Q: A leucine sits in a loop near the C-terminus of the target, an SH3 domain-containing protein from Actinomycetes. How does the starting nanobody meet it?

Target sequence: MAGSRVSRKVLRTVGMSLAAVGLAAGANLVTATAGSAAAAISCSGWGHSNKDAGEGYSKGTYALKTGPYAACGNVGGGQTYSGTHLYYHCYVINDYGNSWTYARIDGSSAAGWFSDDNLDDGGALAPC

Starting nanobody: EVQLVESGGGLVQAGGSLRLSCVASGIDIGDDLLAWYRQPPGNERDWVATILGDRTVYADSVKGRFTVSRDNAKNTLYLQMNSLEPEDTATYYCWDKYYDIWGQGTLVTVSS

Folding the sequences together gives this model.
């Protein structure tokens, strides 16, 4: 059973808090969000190890990523479809507060980061 | 205020057992991802176990000896620790992932 919670209670944990957007005063404020504290994301250097014997299924057409962000590149051979079976290794919480599982596609050597929101059971439970 | 409070730590001889409790207030922990971590003296904090719904996962060093569980009526997370070893000596913390809150910790000392 997927453990996806409606709000996930994580809206407040996104590193780019919406509060940074809507500012000051005012109404109709056109704030150039100059250099909002968006950290430079890194698509490499995220440690992982096979700590989780869990497994699950992709909810749809997505790709394993080279890092735990949607903006990272796709891992070759890492495309999934609804029902694609994955073996979990571990998870991280990225700089935006979103959790991503490092996983391998069943029957393949393709491994990479996959958003927990796109997994039927919410992803790995062992942190990396 | 939202709080997690651990209790049940203490001094125990090797081979013994302890049951730790983590009582939540200000939130309903029901279906949250909850975890136990421990910090041995002079060392970094290590993950011990996670529970989400009916799913549980354990660090290799504690598999078969520790059991995580929850009692939603008491809003409490438990860690049953059996066959304790001196290497289990640590301050134990509970964590609620969705609120990103930690308890204050409870010290477990395992003597030979």
């Amino acid at each position: 059973m997927a453990g996806s919670r409606v709000s996930r209670k994580v809206l407040r944990t996104v590193g780019m808090s919406l509060a940074a957007v809507g500012l000051a005063a005012g109404a109709n404020l056109v704030t150039a969000t100059a250099g909002s504290a968006a950290a430079a994301i890194s698509c490499s250097g995220w440690g992982h190890s096979n700590k989780d014997a869990g497994e699950g299924y992709s909810k749809g057409t997505y790709a394993l990523k080279t890092g735990p962000y949607a903006a990272c590149g796709n891992v070759g051979g890492g495309q999934t479809y609804s029902g694609t079976h994955l073996y979990y290794h571990c998870y991280v919480i990225n700089d935006y507060g979103n959790s991503w599982t490092y996983a391998r596609i069943d029957g393949s050597s393709a491994a990479g980061w996959f958003s927990d929101d796109n997994l039927d059971d919410g992803g790995a439970l062992a942190p990396c | 205020e939202v709080q997690l409070v651990e209790s049940g730590g203490g001094l125990v001889q090797a081979g013994g057992s302890l049951r730790l409790s983590c009582v939540a207030s200000g939130i309903d922990i029901g279906d949250d991802l909850l975890a136990w971590y421990r910090q041995p003296p002079g060392n970094e904090r290590d993950w011990v176990a996670t529970i989400l719904g009916d799913r549980t996962v354990y660090a290799d060093s504690v598999k078969g000896r520790f059991t995580v569980s929850r009692d939603n009526a008491k809003n409490t997370l438990y860690l049953q620790m059996n066959s304790l070893e001196p290497e289990d000596t640590a301050t134990y913390y509970c964590w609620d992932k969705y609120y990103d809150i930690w308890g204050q910790g409870t010290l477990v000392t395992v003597s030979s």

A: Every structure and outcome here is computed, and none comes from an experiment. Numbering runs sequentially along each chain, not by an antibody scheme. That leucine is the target's Leu125, surrounded by Thr50, Leu52, Arg55 and Val57 of the binder's CDR2. The binder's CDR3 lies against the target's Ile93 and the region around Arg5 and Arg8. Each round is compared with the best design so far, called the reference.

Q: The first round changes the binder with p.Arg55His and p.Val57Pro in CDR2, and p.Tyr98Leu in CDR3. What happens?

A: Predicted affinity decreases sharply. In the reference, Arg55 forms a salt bridge with the target's Asp121, hydrogen-bonds to the backbone of Asp121 and Gly123, and leans on Leu125. Val57 touches the target's Asp52 and Leu125, while Tyr98 meets Arg5 and hydrogen-bonds to Arg8. The variant cannot be placed reliably, and no single change can be blamed.

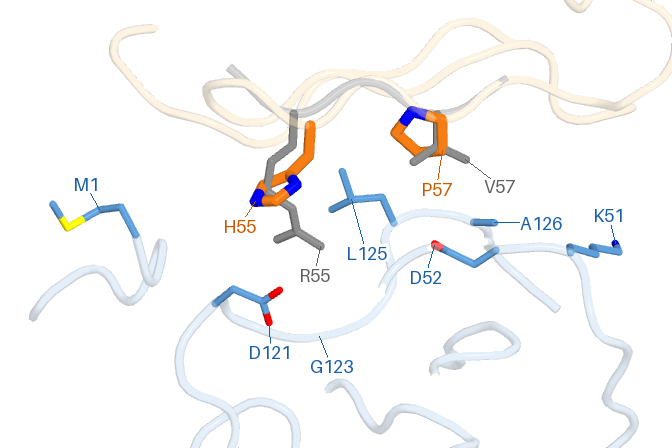
Changes p.Arg55His and p.Val57Pro overlaid on the reference pose near Asp52, Asp121 and Leu125, with old side chains gray, new ones orange and target residues blue. Only one of the repeated predictions is pictured each time, with dashes for its possible hydrogen bonds; only those that persist from model to model count as bonds in the text.

Q: What about p.Leu52Ile with p.Arg55Tyr?

A: The modelled interface deteriorates greatly, leaving no trustworthy pose. Isoleucine alters the shape of a side chain that rests on the target's Leu125, and tyrosine offers no positive charge to Asp121. Either could matter.

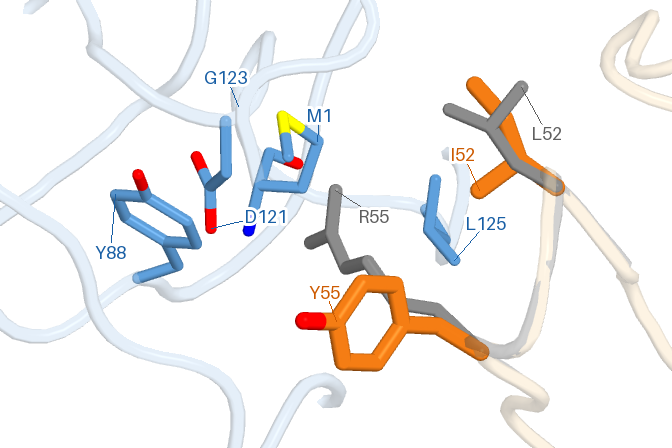
Changes p.Leu52Ile and p.Arg55Tyr overlaid on the reference pose, with the target's Asp121, Gly123 and Leu125.

Q: And p.Thr50Tyr with p.Arg55His?

A: This pair is computed to be strongly unfavorable, with no dependable binding geometry. The binder's Thr50 both touches Leu125 and hydrogen-bonds to its backbone. Tyrosine may be too long for that job, while histidine is shorter than arginine and mostly uncharged.

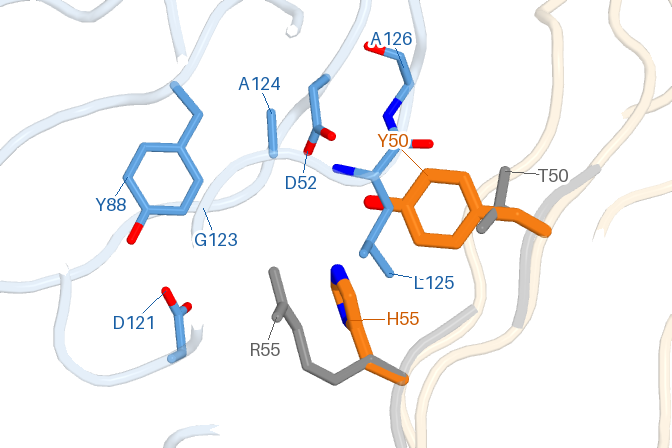
Changes p.Thr50Tyr and p.Arg55His overlaid on the reference pose, beside the target's Asp121, Leu125 and Ala126.

Q: How do p.Thr50Met and p.Leu52Val fare?

A: They are predicted to be highly deleterious. Arg55 is intact, yet the complex has no convincing arrangement. Methionine lacks threonine's hydroxyl and valine has less reach than leucine, so simply offering hydrophobic groups to the target's Leu125 seems insufficient.

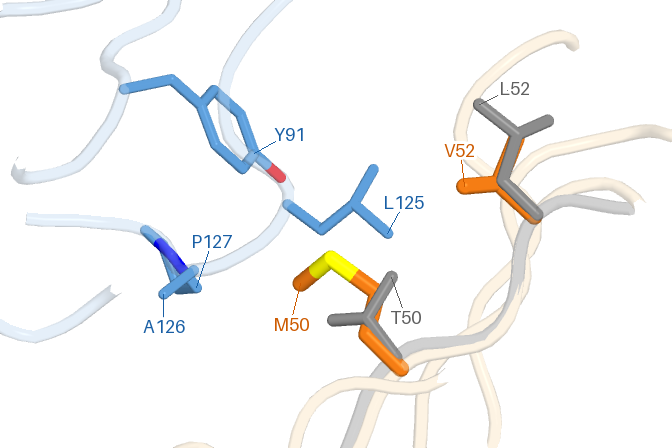
Changes p.Thr50Met and p.Leu52Val overlaid on the reference pose, near the target's Tyr91, Leu125 and Pro127.

Q: Next come p.Asp31Glu in CDR1 and p.Arg55Val.

A: Predicted affinity decreases steeply, and the placement is uncertain. The binder's Asp31 only grazes the target's Arg5, and glutamate keeps its charge. Valine cannot reproduce the polar bonds of Arg55, making it the likelier cause, though the pair does not isolate it.

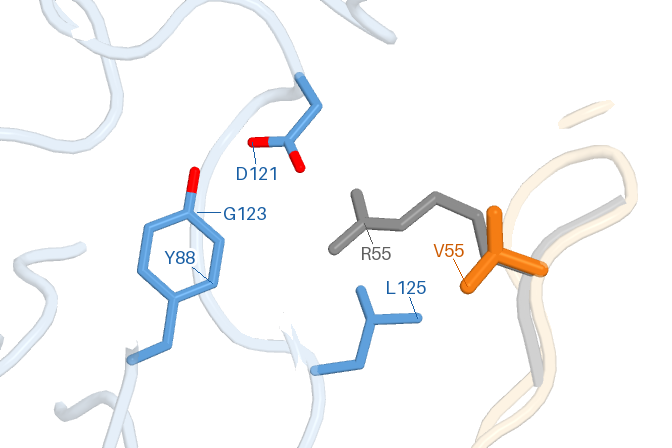
Change p.Arg55Val overlaid on the reference pose, with the target's Tyr88, Asp121 and Leu125.

Q: What does p.Tyr99Phe in CDR3 do alone?

A: The modelled interface deteriorates, and no reliable pose emerges. The change removes just a hydroxyl from a residue that merely brushes the target's Arg12. So faint a contact does not explain the result.

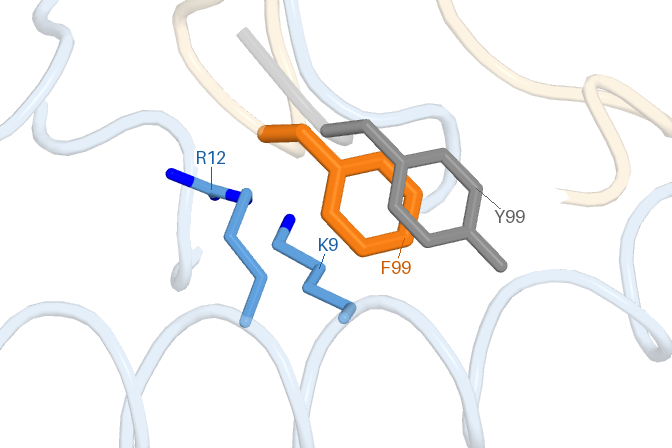
Change p.Tyr99Phe beside the target's Lys9 and Arg12.

Q: And p.Val57Ala alone?

A: Predicted affinity increases greatly, and this becomes the reference. Valine touches the target's Asp52 and Leu125, whereas alanine keeps only Leu125, and the binder settles differently. Perhaps trimming a branched, nonpolar group beside a carboxylate lets CDR2 sit more comfortably.

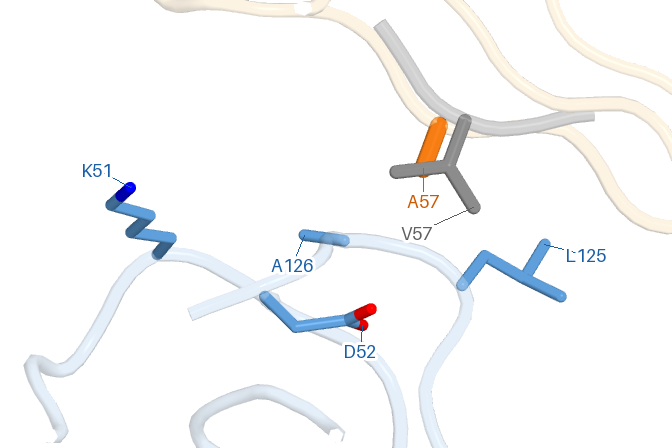
Change p.Val57Ala near the target's Lys51, Asp52 and Leu125.

Q: With Ala57 carried forward, what comes of p.Asp32Gly in CDR1?

A: It is predicted to be neutral, so it is not kept. The binder's Asp32 forms a salt bridge with the target's Arg5 in the starting design, but has no lasting contact in the current reference. Glycine skims Arg5 in an altered pose. There is apparently little left to lose here.

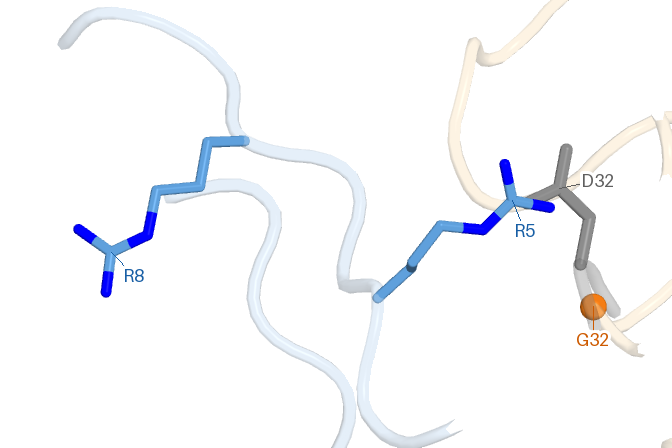
Change p.Asp32Gly with the target's Arg5 and Arg8.

Q: How about p.Asp100Tyr in CDR3?

A: Predicted affinity is essentially unchanged, and the reference stands. Aspartate has no stable partner, while tyrosine lies against the target's Arg12 and Ile93. An aromatic ring suits both side chains, but the added contact brings no computed advantage.

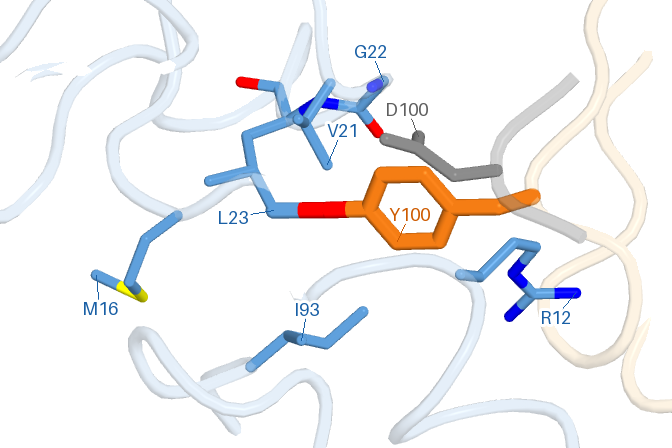
Change p.Asp100Tyr among target residues including Arg12, Met16 and Ile93.

Q: What does p.Arg55Thr do by itself?

A: It is computed to be severely unfavorable, and no credible pose remains. This isolates position 55. Threonine is short and neutral, unable to span Leu125, the charge of Asp121 and the neighboring backbone as arginine does. Losing that network plausibly contributes to the earlier declines involving Arg55.

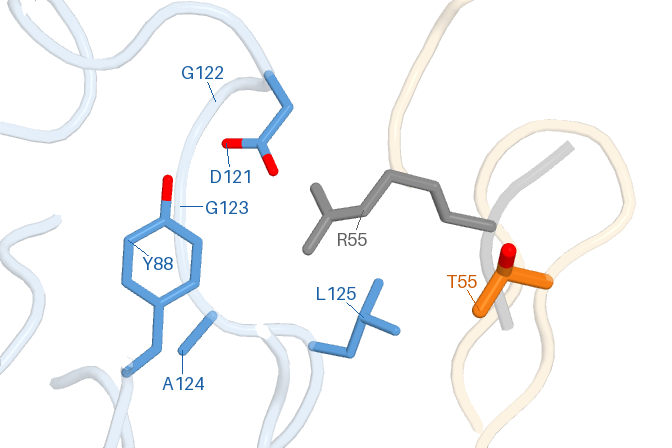
Change p.Arg55Thr beside the target's Asp121, Gly123 and Leu125.

Q: Now p.Arg55Trp, p.Tyr99Trp and p.Asp100Tyr together?

A: The modelled interface deteriorates drastically, with no reliable placement. Neither CDR3 position holds the target steadily in the reference, and Tyr100 alone is neutral. Suspicion falls mainly on Trp55, which has bulk but no charge for Asp121, although Trp99 may contribute.

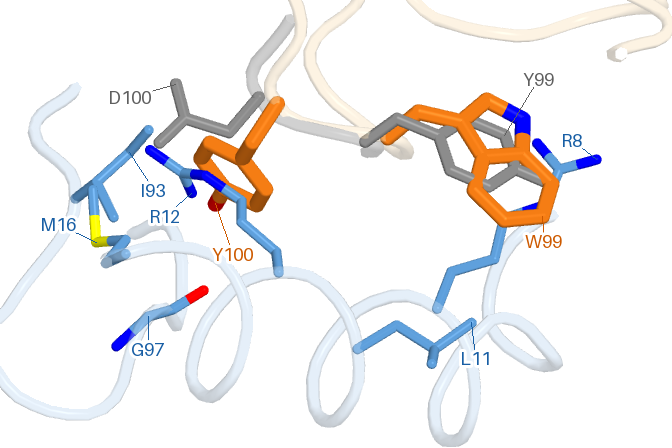
Changes p.Tyr99Trp and p.Asp100Tyr overlaid on the reference pose, near the target's Arg8, Arg12 and Ile93.

Q: What follows from p.Asp31Ser, p.Lys97Ile and p.Tyr98Phe?

A: The set is predicted to be deleterious. Position 31 stays out of contact. Ile97 still touches the target's Ile93 but loses lysine's hydrogen bond to Ser99. Phe98 keeps the contact with Arg8 and adds a backbone-to-backbone hydrogen bond with Leu11, and the binder's Leu33 reaches Arg8 as the pose moves. These gains may not make up for the lysine's lost amino group.

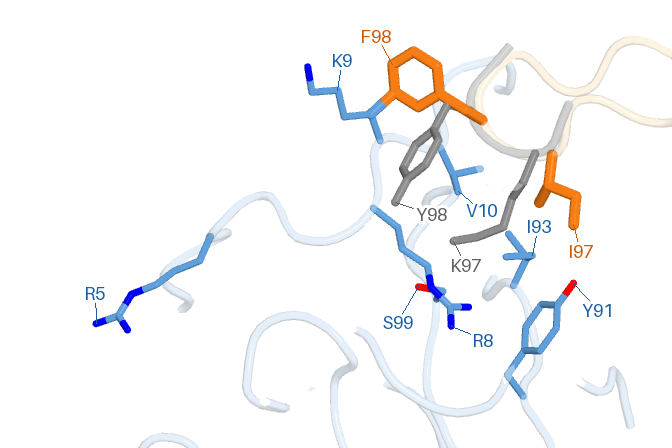
Changes p.Lys97Ile and p.Tyr98Phe with the target's Arg8, Ile93 and Ser99.

Q: And p.Asp28Asn in CDR1?

A: The modelled interface is about as good as before, and the change is left behind. Neither residue engages the target consistently, which fits a position where charge matters little.

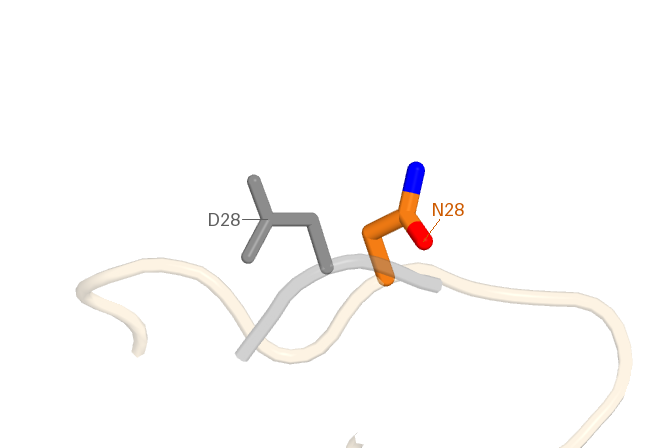
Change p.Asp28Asn, with no target residue near enough to show.

Q: What about p.Asp31Ser, p.Thr50Asp and p.Tyr99Ile?

A: Predicted affinity decreases by a wide margin, and the pose is undetermined. Of the three replaced residues, only Thr50 has a steady hold on the target. Aspartate would put a charge against Leu125 and, when ionized, cannot donate a hydrogen bond. That is a plausible cause, but position 99 has also been sensitive.

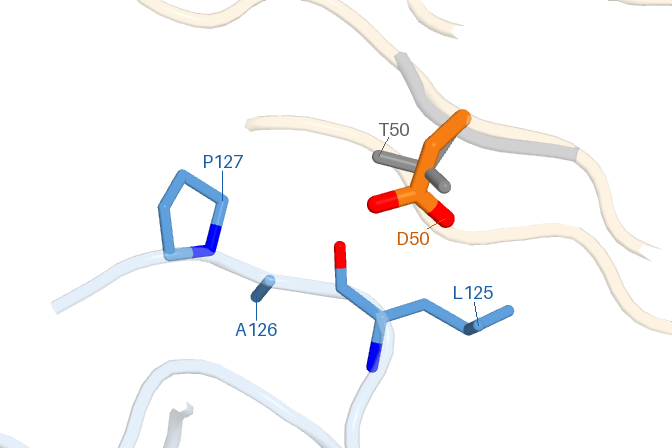
Change p.Thr50Asp overlaid on the reference pose, beside the target's Leu125, Ala126 and Pro127.

Q: How do p.Ile29Leu and p.Leu33Phe in CDR1 turn out?

A: The modelled interface improves, and both enter the reference. Position 29 has no lasting contact either way. Leu33 hardly reaches the target's Tyr91 and Leu125, whereas phenylalanine rests against both. Better filling of this hydrophobic space is the natural inference, though Phe33 is not tried alone.

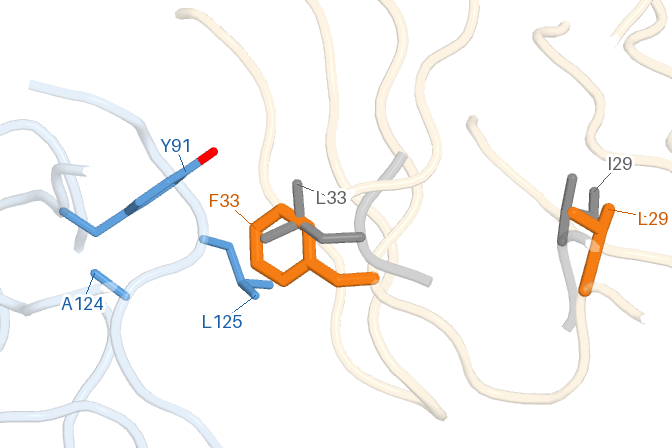
Changes p.Ile29Leu and p.Leu33Phe, with the target's Tyr91, Ala124 and Leu125.

Q: On that background, what does p.Gly53Asn in CDR2 do?

A: It is predicted to be neutral and is not retained. Neither glycine nor asparagine holds the target. The neighboring binder residue Leu52 gains contact with the target's Gly122, to no evident benefit.

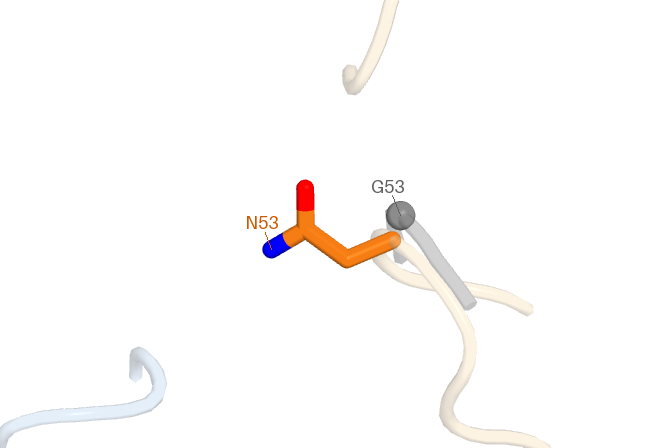
Change p.Gly53Asn, with no target residue within drawing distance.

Q: And p.Phe33Trp with p.Asp100Asn?

A: Together they are computed to be very unfavorable. Tryptophan keeps Tyr91 and Leu125 and adds the target's Ala124, but the binder is repositioned. Asn100 loses aspartate's glancing contact with Arg8. The larger ring may overfill the space, though the two effects cannot be separated.

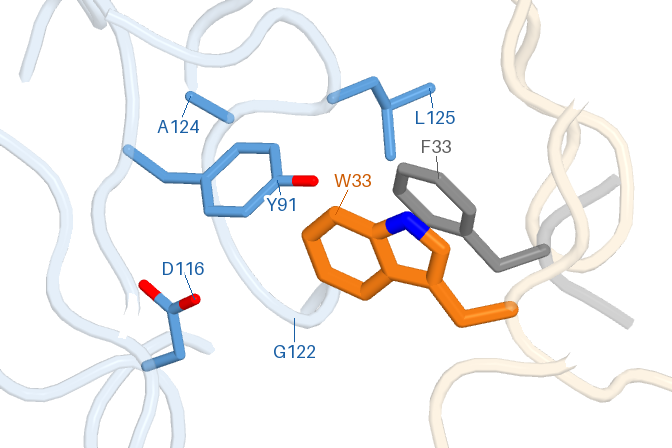
Change p.Phe33Trp among the target's Tyr91, Asp116, Ala124 and Leu125.

Q: What happens with p.Gly30Lys, p.Asp32Leu and p.Tyr99Asn?

A: The trio is predicted to be beneficial and becomes the reference. Positions 30 and 32 lack stable contacts before and after, and Asn99 gives up a backbone hydrogen bond that Tyr99 makes with the target's Arg8 in the preceding reference. The pose adjusts, bringing the binder's Lys97 against Tyr91. The benefit may be indirect, since the changed residues' own contacts do not account for it.

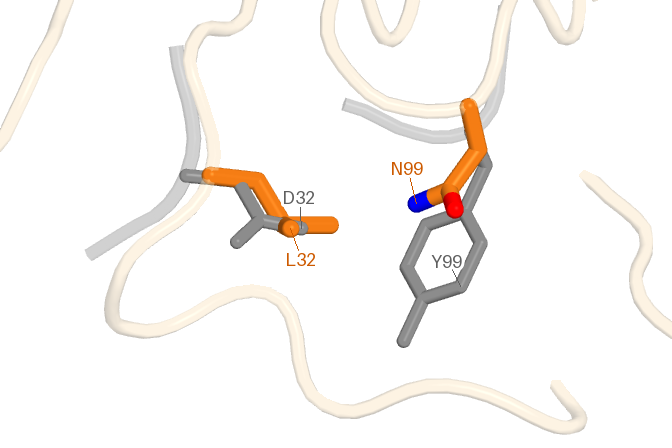
Changes p.Asp32Leu and p.Tyr99Asn, with the earlier binder overlaid on the new pose and no target residue close enough to show.

Q: And p.Arg55Gly with p.Thr56Met in CDR2?

A: Predicted affinity decreases, so the reference stays. Glycine forfeits the salt bridge to Asp121 and the hydrogen bonds to the target's backbone, keeping only a faint touch on Leu125 in a displaced pose. Met56 grazes Leu125 much as threonine does. The missing arginine is the likelier explanation.

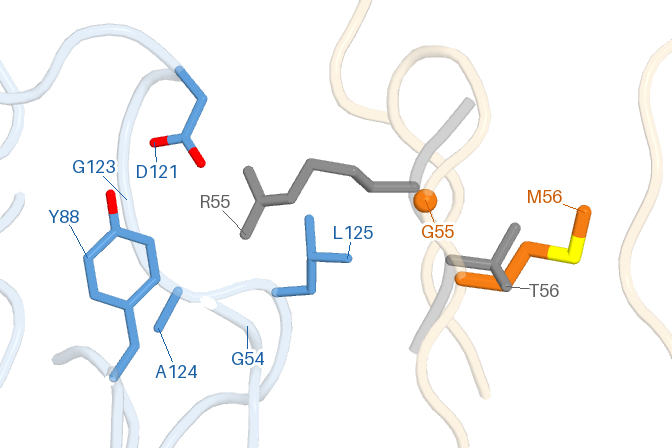
Changes p.Arg55Gly and p.Thr56Met near the target's Asp121, Gly123 and Leu125.

Q: Which design is best overall?

A: The one carrying p.Ile29Leu, p.Gly30Lys, p.Asp32Leu, p.Leu33Phe, p.Val57Ala and p.Tyr99Asn. Its predicted affinity is far above that of the start, and its interface is modelled with confidence.

Final nanobody: EVQLVESGGGLVQAGGSLRLSCVASGIDLKDLFLAWYRQPPGNERDWVATILGDRTAYADSVKGRFTVSRDNAKNTLYLQMNSLEPEDTATYYCWDKYNDIWGQGTLVTVSS

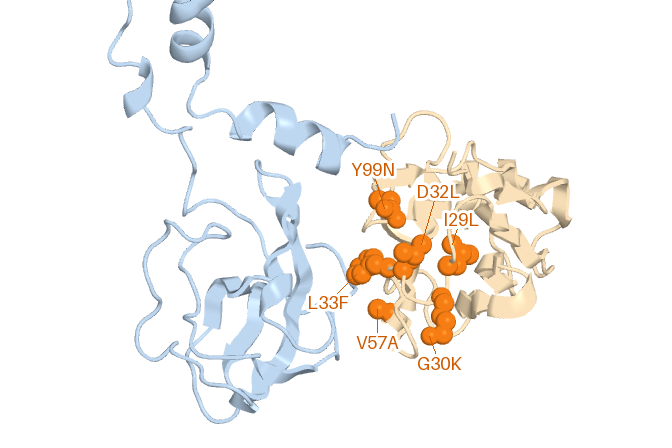
The final complex, with the target pale blue, the binder pale orange and side chains that differ from the start as orange spheres.

Q: What does this target want from a binder?

A: The predictions favor a well-fitted enclosure for its Leu125, made by the binder's Phe33, Thr50, Leu52, Arg55 and Ala57. Position 55 calls for arginine, long and positive, to engage Asp121 and the nearby backbone. Position 50 appears to suit a small hydroxyl side chain, 52 leucine, 57 the compact alanine, and 33 an aromatic ring of moderate size that also meets Tyr91.

Around that core, the binder's Trp47 covers Ala126 and Pro127, Trp95 meets Ile93, and Trp102 meets Ala2 and Arg5, though none of these tryptophans is varied. The binder's Lys97 lies along Tyr91, hydrogen-bonds to the target's Ser99 and forms a salt bridge with Asp116, suggesting a second place for a long positive side chain. The binder's Arg45 remains near the target's Arg5, a possible repulsion that is untested.

The predictions argue against replacing Arg55 and, less directly because those changes come in groups, against disturbing Thr50 or Leu52, making position 97 hydrophobic, or enlarging position 33 to tryptophan. They also caution against adding contact for its own sake: Tyr100 touches more of the target for no computed gain, while Ala57 touches less and gives the largest improvement.